# Mutating a nanobody against a bacterial DUF433 protein

The target is a bacterial DUF433 domain-containing protein, possibly just one domain of it.

Target sequence: MALVVSDPDILGGEPVFAGTRVPIKNLTDYLEGGDTLDTFLDHFPSVRREQAVAFLEAAREHLAAVAATAAE

Starting nanobody, numbered sequentially along the chain: DVQLVESGGGLVQAGGSLRVSCAASGRTFSTRLMGWFRQAPGKEREFVAAISSSDGSTYYADSVKGRFTISRDSAKNTVYLQMNSLKPEDTAVYYCAATPVSSIDTFRHYGEGGYWGQGTQVTVSS

Predicted starting complex, target first:
Amino acid sequence: MALVVSDPDILGGEPVFAGTRVPIKNLTDYLEGGDTLDTFLDHFPSVRREQAVAFLEAAREHLAAVAATAAE
Amino acid sequence: DVQLVESGGGLVQAGGSLRVSCAASGRTFSTRLMGWFRQAPGKEREFVAAISSSDGSTYYADSVKGRFTISRDSAKNTVYLQMNSLKPEDTAVYYCAATPVSSIDTFRHYGEGGYWGQGTQVTVSS
Repeated sequence: MALVVSDPDILGGEPVFAGTRVPIKNLTDYLEGGDTLDTFLDHFPSVRREQAVAFLEAAREHLAAVAATAAE
Repeated sequence: DVQLVESGGGLVQAGGSLRVSCAASGRTFSTRLMGWFRQAPGKEREFVAAISSSDGSTYYADSVKGRFTISRDSAKNTVYLQMNSLKPEDTAVYYCAATPVSSIDTFRHYGEGGYWGQGTQVTVSS
């Protein structure tokens, strides 16, 4: 099951956490602003902690892979 | 971690003007949008206006365009709503809201996150 979906009928295709109308950008906006993951989850209760954590882990893994390829 | 305190509400005659203020404290550097919502008795809370801290862009509900002006004093971390040509229909509790979210579409949806003040009553008599 995908972590992130883009559906034209949800916010014009804005990438959201699967099963929600919450953009993944909202999580990164909160963290960049100095809010905790707990605060984000409290403010957007349709997002499960497991979804937010999996998103962050996938982003880390992707960027690490990109960096390794660039060093070649 | 952001606290919002509204002030400046009161009673005003139709056609008059009033300015409400929202002072922000705490981790105010994190907020990307600040603005105002209002709720009349027996009605749902509705978006009124917002201002972006990054570029100063302003956004208004159609019902208030041309009559209300939102502004920000970044030195005081305070947002103002100047309300002119007031109508009895503008009677409501006005709530200040702030969010680290950068998307105006997300901010306009009531209940989708953000920090909120306690509200200030504005009453417009005919």

All structures and effects described here are computed predictions, and none has been checked by experiment.

Mutant 1. S30H, in the nanobody's CDR1, leaves predicted affinity about where it was. The model cannot place the nanobody reliably on the target with either the small serine or the larger histidine, so there are no contacts to compare. The starting sequence remains the working design.

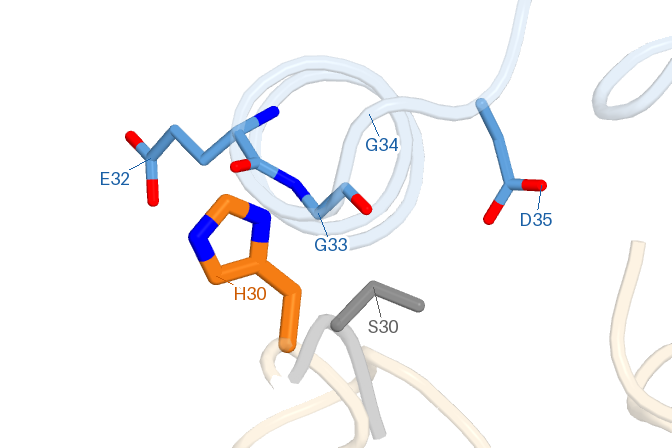
S30H near target E32, G33, G34 and D35, with the old side chain in gray, the new one in orange and target residues in blue. The close-ups each come from a single predicted structure, whose polar contacts are dashed; only those that persist from model to model count as bonds in the text.

Mutant 2. With P100R in CDR3, computed binding goes down. A rigid proline gives way to a long, flexible, positively charged arginine, but neither version has a dependable binding geometry, so the cause remains open. The working design keeps P100.

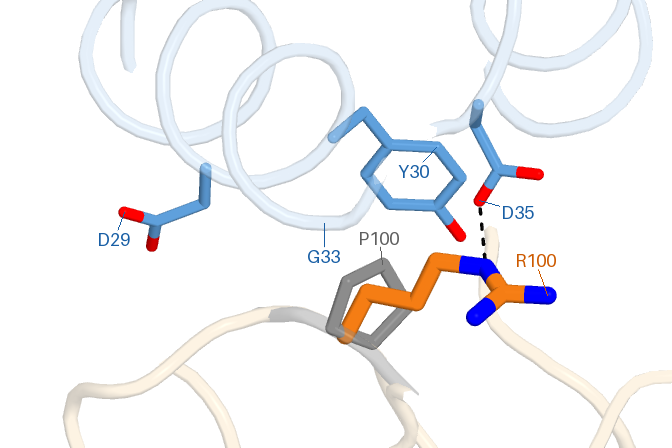
P100R beside target D29, Y30, G33 and D35.

Mutant 3. G114N, late in CDR3, makes little difference to predicted affinity. Asparagine adds a polar side chain where glycine has none, and the nanobody's placement stays uncertain. The mutation is not carried forward.

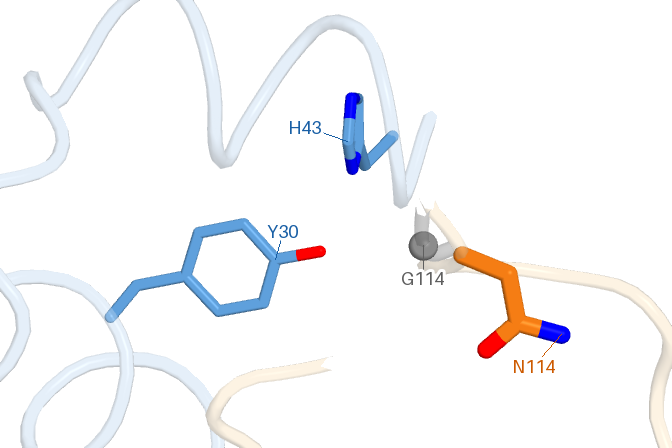
G114N with target Y30 and H43.

Mutant 4. T106Y, in the middle of CDR3, is expected to enhance affinity. The model now finds a credible complex, in which the tyrosine rests against target L11, P23 and F44. These loop residues offer a hydrophobic patch, which a broad aromatic ring probably covers better than a short threonine can. T106Y enters the working design.

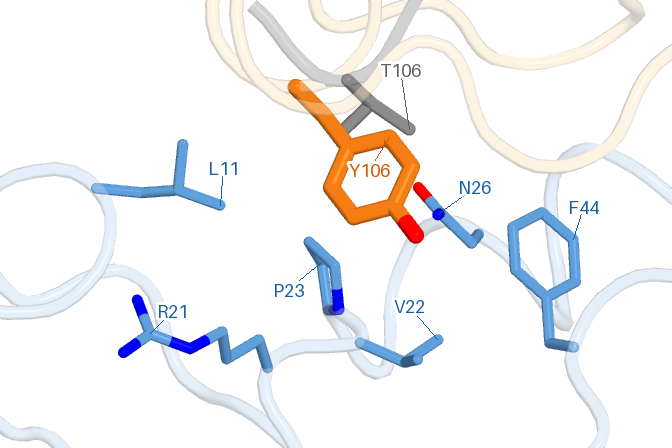
T106Y among target L11, R21, V22, P23, N26 and F44.

Mutant 5. G114A in CDR3 leaves computed binding essentially level. The glycine backbone hydrogen-bonds to target Y30 and H43, whereas alanine only grazes them. Meanwhile, the backbone of nanobody G113 picks up a bond to target Y30, and nanobody R27 settles against target D35, which may offset the loss. The working design retains glycine.

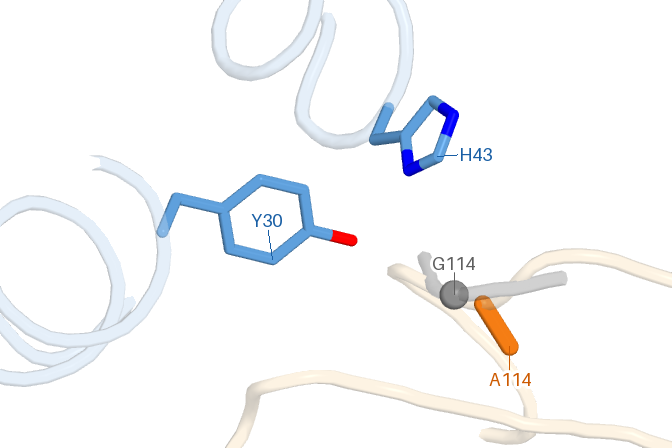
G114A next to target Y30 and H43.

Mutant 6. After Y110W in CDR3, the nanobody is about as likely to bind, by the model. Tyrosine lies against target L11 and R21 and hydrogen-bonds to the arginine, while the bulkier tryptophan makes no lasting target contact. Compensation may come from further along the loop, where nanobody E112 meets target P45 and nanobody G113 forms a backbone-to-backbone hydrogen bond with target H43. The mutation is not adopted.

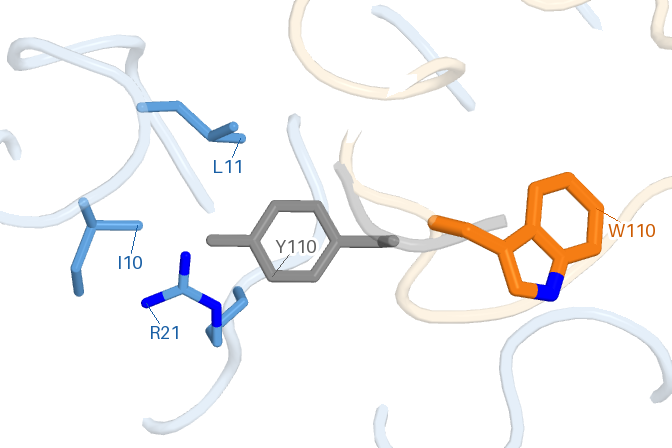
Y110W near target I10, L11 and R21.

Mutant 7. P100R is made on the design carrying Y106, and predicted affinity is far lower. The proline sits against the ring of target Y30, a helix residue, but with arginine the model no longer settles on a reliable complex. Proline may matter both as a nonpolar partner for that ring and as a restraint on the shape of CDR3. It stays in place.

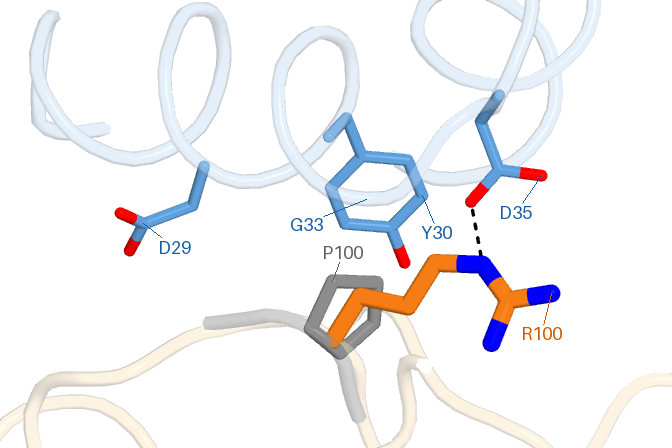
P100R and the target residues D29, Y30, G33 and D35.

Mutant 8. T99D, near the start of CDR3, is expected to reduce affinity greatly. Threonine makes only glancing contact with target Y30, yet aspartate leaves the whole placement uncertain. So faint a contact does not explain the drop, though a negative charge here might disturb the base of the loop. The working design keeps T99.

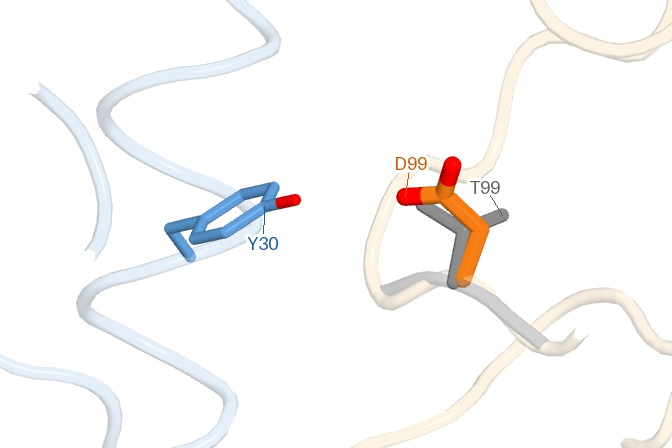
T99D alongside target Y30.

Mutant 9. With S103L in CDR3, computed binding goes up sharply. Serine hardly reaches target D29, whereas leucine fits against target E14, P23 and K25. Although glutamate and lysine have charged tips, their carbon stems can join proline in forming a nonpolar surface. Leucine plausibly covers this surface, extending the patch that nanobody Y106 occupies. S103L joins T106Y in the working design.

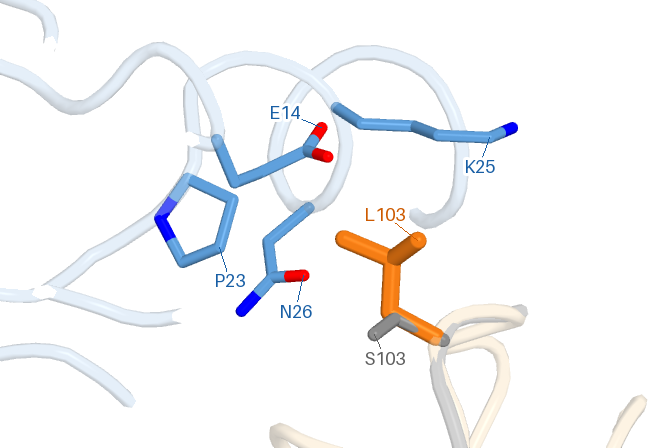
S103L among target E14, P23, K25 and N26.

Mutant 10. P100R, now in the presence of L103, lowers predicted affinity. Arginine preserves the contact with target Y30 and adds a salt bridge to target D35. Elsewhere, however, nanobody V101 and G114 lose their hold on target Y30, nanobody E112 leaves target F44, and nanobody R32 comes near the like charge of target K25. These costs seem to outweigh both the salt bridge and a new backbone bond from nanobody G113 to target Y30. The mutation is set aside.

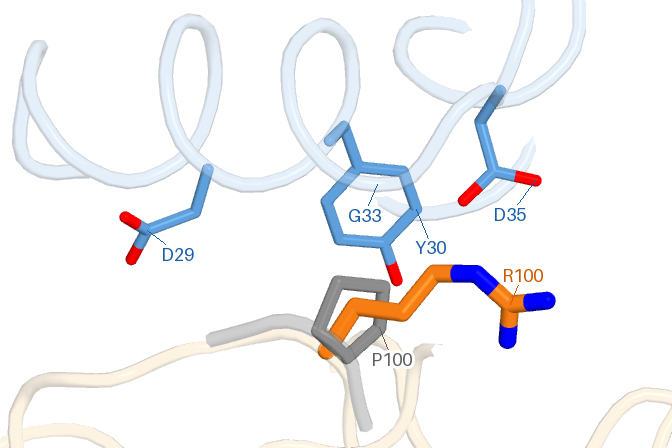
P100R shown with target D29, Y30, G33 and D35.

Mutant 11. Y106D makes the nanobody far less likely to bind, by the model. Aspartate still touches target P23 and gains a hydrogen bond to target N26, but it gives up the tyrosine's contacts with target L11 and F44. A small charged group appears to be a poor substitute for a ring on this hydrophobic patch. Y106 is retained.

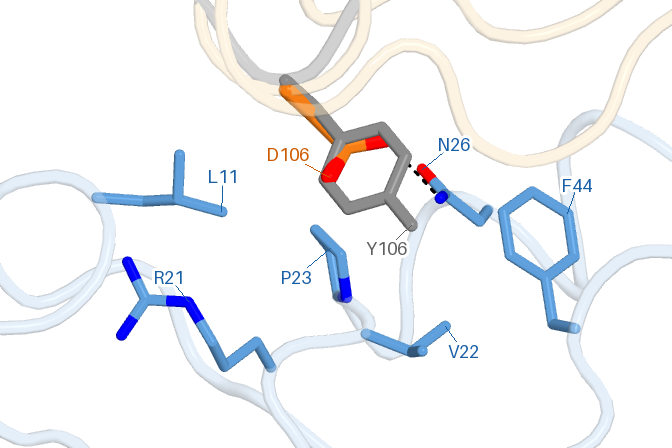
Y106D amid target L11, R21, V22, P23, N26 and F44.

Mutant 12. Y115S, at the end of CDR3, is expected to reduce affinity. Tyrosine leans on target H43 while hydrogen-bonding to target D35, and serine maintains neither interaction. Nanobody V101 also loses contact with target Y30. Both side chains bear a hydroxyl, so the ring's reach and surface are probably what count. The working design keeps Y115.

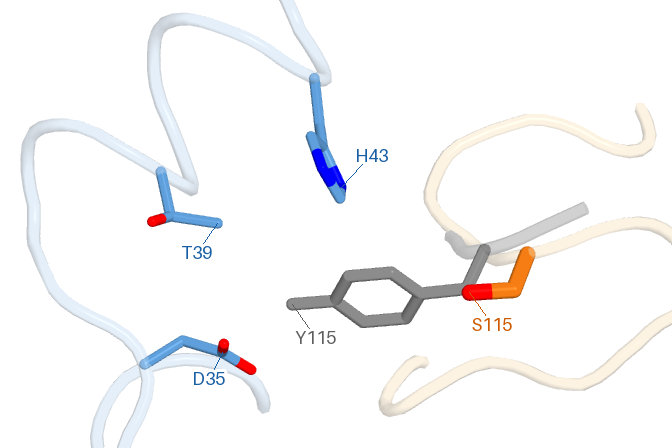
Y115S near target D35, T39 and H43.

Mutant 13. Computed binding goes down with S102N in CDR3. Serine hydrogen-bonds to target K25 and D29 through its side chain, and to D29 through its backbone as well; asparagine reaches them only through the backbone. Nanobody R32 also loses contacts with target D29, and nanobody L103 with target K25, although nanobody Y110 gains a hydrogen bond to target R21. The compact hydroxyl seems to fit this helix better than a longer amide, and S102 stays.

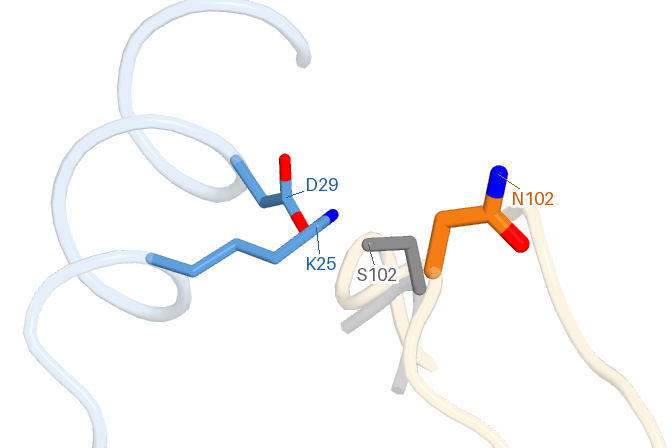
S102N beside target K25 and D29.

Mutant 14. S30T in CDR1 has no clear effect on predicted affinity. Serine touches target G33 and hydrogen-bonds to its backbone, while threonine keeps the contact without the bond. That suggests the bond contributes little. The working design is unchanged.

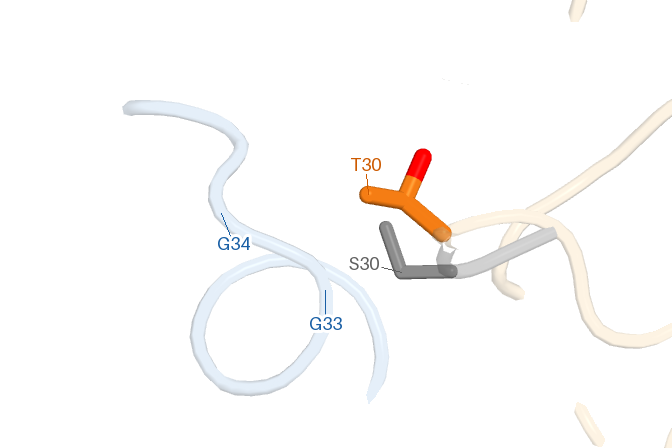
S30T next to target G33 and G34.

Mutant 15. Predicted affinity is higher with Y110F in CDR3. Both rings lie against target L11 and R21, and in the current working design the tyrosine has no steady hydrogen bond to that arginine. Removing an unpaired hydroxyl may make the ring easier to bury. The contacts themselves do not explain the gain, as the only change is that nanobody R32 no longer presses against target D29. Y110F is carried forward.

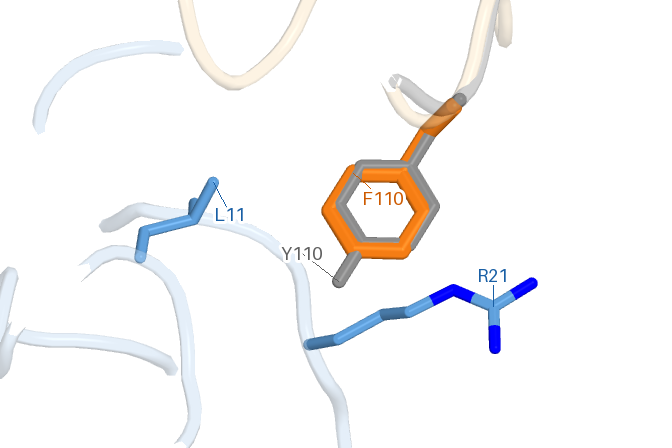
Y110F with target L11 and R21.

Mutant 16. When P100R is added to the design carrying F110, computed binding falls steeply. Arginine touches target Y30, G33 and D35, forming a salt bridge with the last, and nanobody R27 and G113 find new hydrogen bonds. But R27 and R32 of the nanobody lose their bonds to the backbone of target G33 and D29, respectively, R32 approaches the positive target K25, and nanobody V101 parts from target Y30. A local gain again appears to unsettle the surrounding interface, and proline is kept.

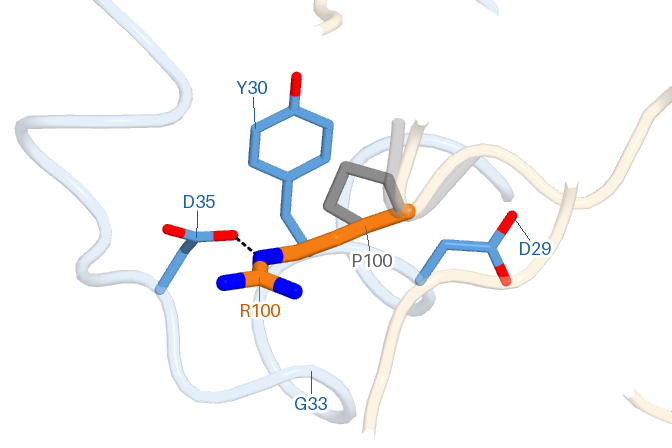
P100R near target D29, Y30, G33 and D35.

Mutant 17. G114R is expected to reduce affinity by a wide margin. Glycine's backbone bonds to target Y30 and H43 disappear, and arginine finds no stable partner on the target. New contacts from nanobody R27 to target G34 and from nanobody R32 to target D29 do not make up for it. Since alanine is tolerated in an earlier design despite losing the same bonds, arginine's bulk or charge is the likelier problem. G114 remains.

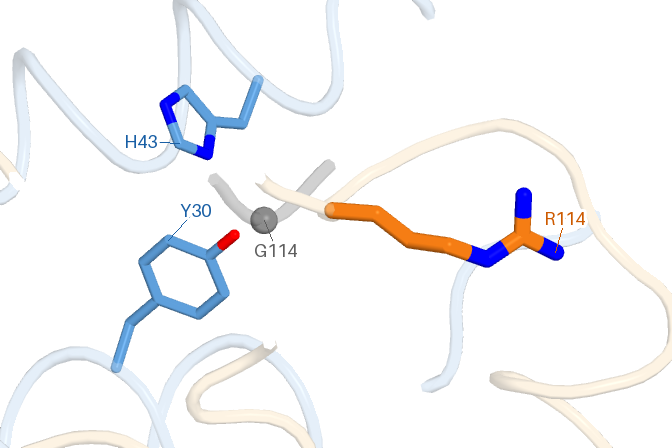
G114R beside target Y30 and H43.

Mutant 18. P100A leaves the nanobody less likely to bind, by the model. Alanine still meets target Y30, but nanobody V101 loses its contact with that ring. Gains elsewhere, including a salt bridge from nanobody E112 to target R21, are not enough. With both a small and a large replacement faring worse, proline's likely role is to hold the loop so that its neighbor also reaches the target. The mutation is dropped.

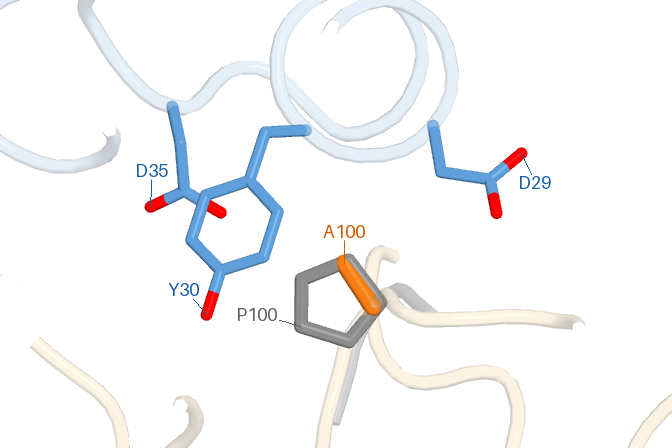
P100A with target D29, Y30 and D35.

The best design overall carries T106Y, S103L and Y110F. Its predicted affinity is far higher than that of the starting nanobody, and the model has moderate confidence in its interface.

Final sequence: DVQLVESGGGLVQAGGSLRVSCAASGRTFSTRLMGWFRQAPGKEREFVAAISSSDGSTYYADSVKGRFTISRDSAKNTVYLQMNSLKPEDTAVYYCAATPVSLIDYFRHFGEGGYWGQGTQVTVSS

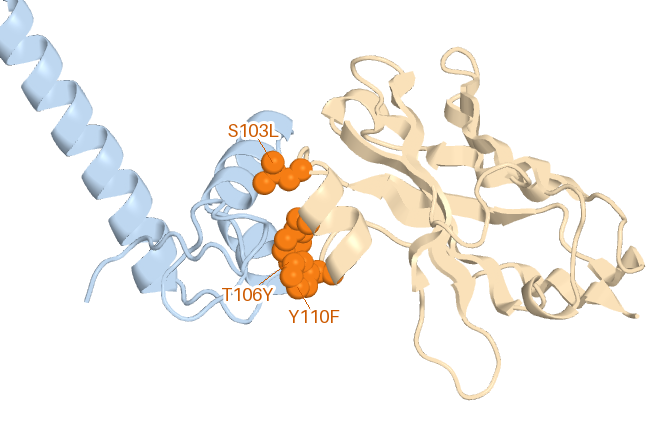
The whole final complex, with the target in pale blue, the nanobody in pale orange and the mutated side chains L103, Y106 and F110 as orange spheres.

The predictions favor a binder whose CDR3 covers the target's nonpolar surfaces with hydrophobic side chains. That means leucine at 103 against target E14, P23 and K25, an aromatic ring at 106 against target L11, P23 and F44, and phenylalanine at 110 against target L11 and R21. A larger ring at 110 brings no predicted benefit.

Around target Y30, the model favors keeping the nanobody's proline at 100, with V101 beside it, and a small residue at 114, where glycine's backbone bonds to target Y30 and H43. It also prefers a short serine at 102 for target K25 and D29, and a tyrosine at 115 long enough to span target D35 and H43. In CDR1, R27 forms a modelled salt bridge with target D35, and R32 does so with target D29 and E32, though no mutant tests either arginine directly.

The predictions argue against aspartate at nanobody positions 99 or 106, arginine at 100 or 114, and even the milder P100A, S102N and Y115S. On this target, a new salt bridge or hydrogen bond is not expected to help when it comes at the cost of nonpolar contact or displaces neighboring residues.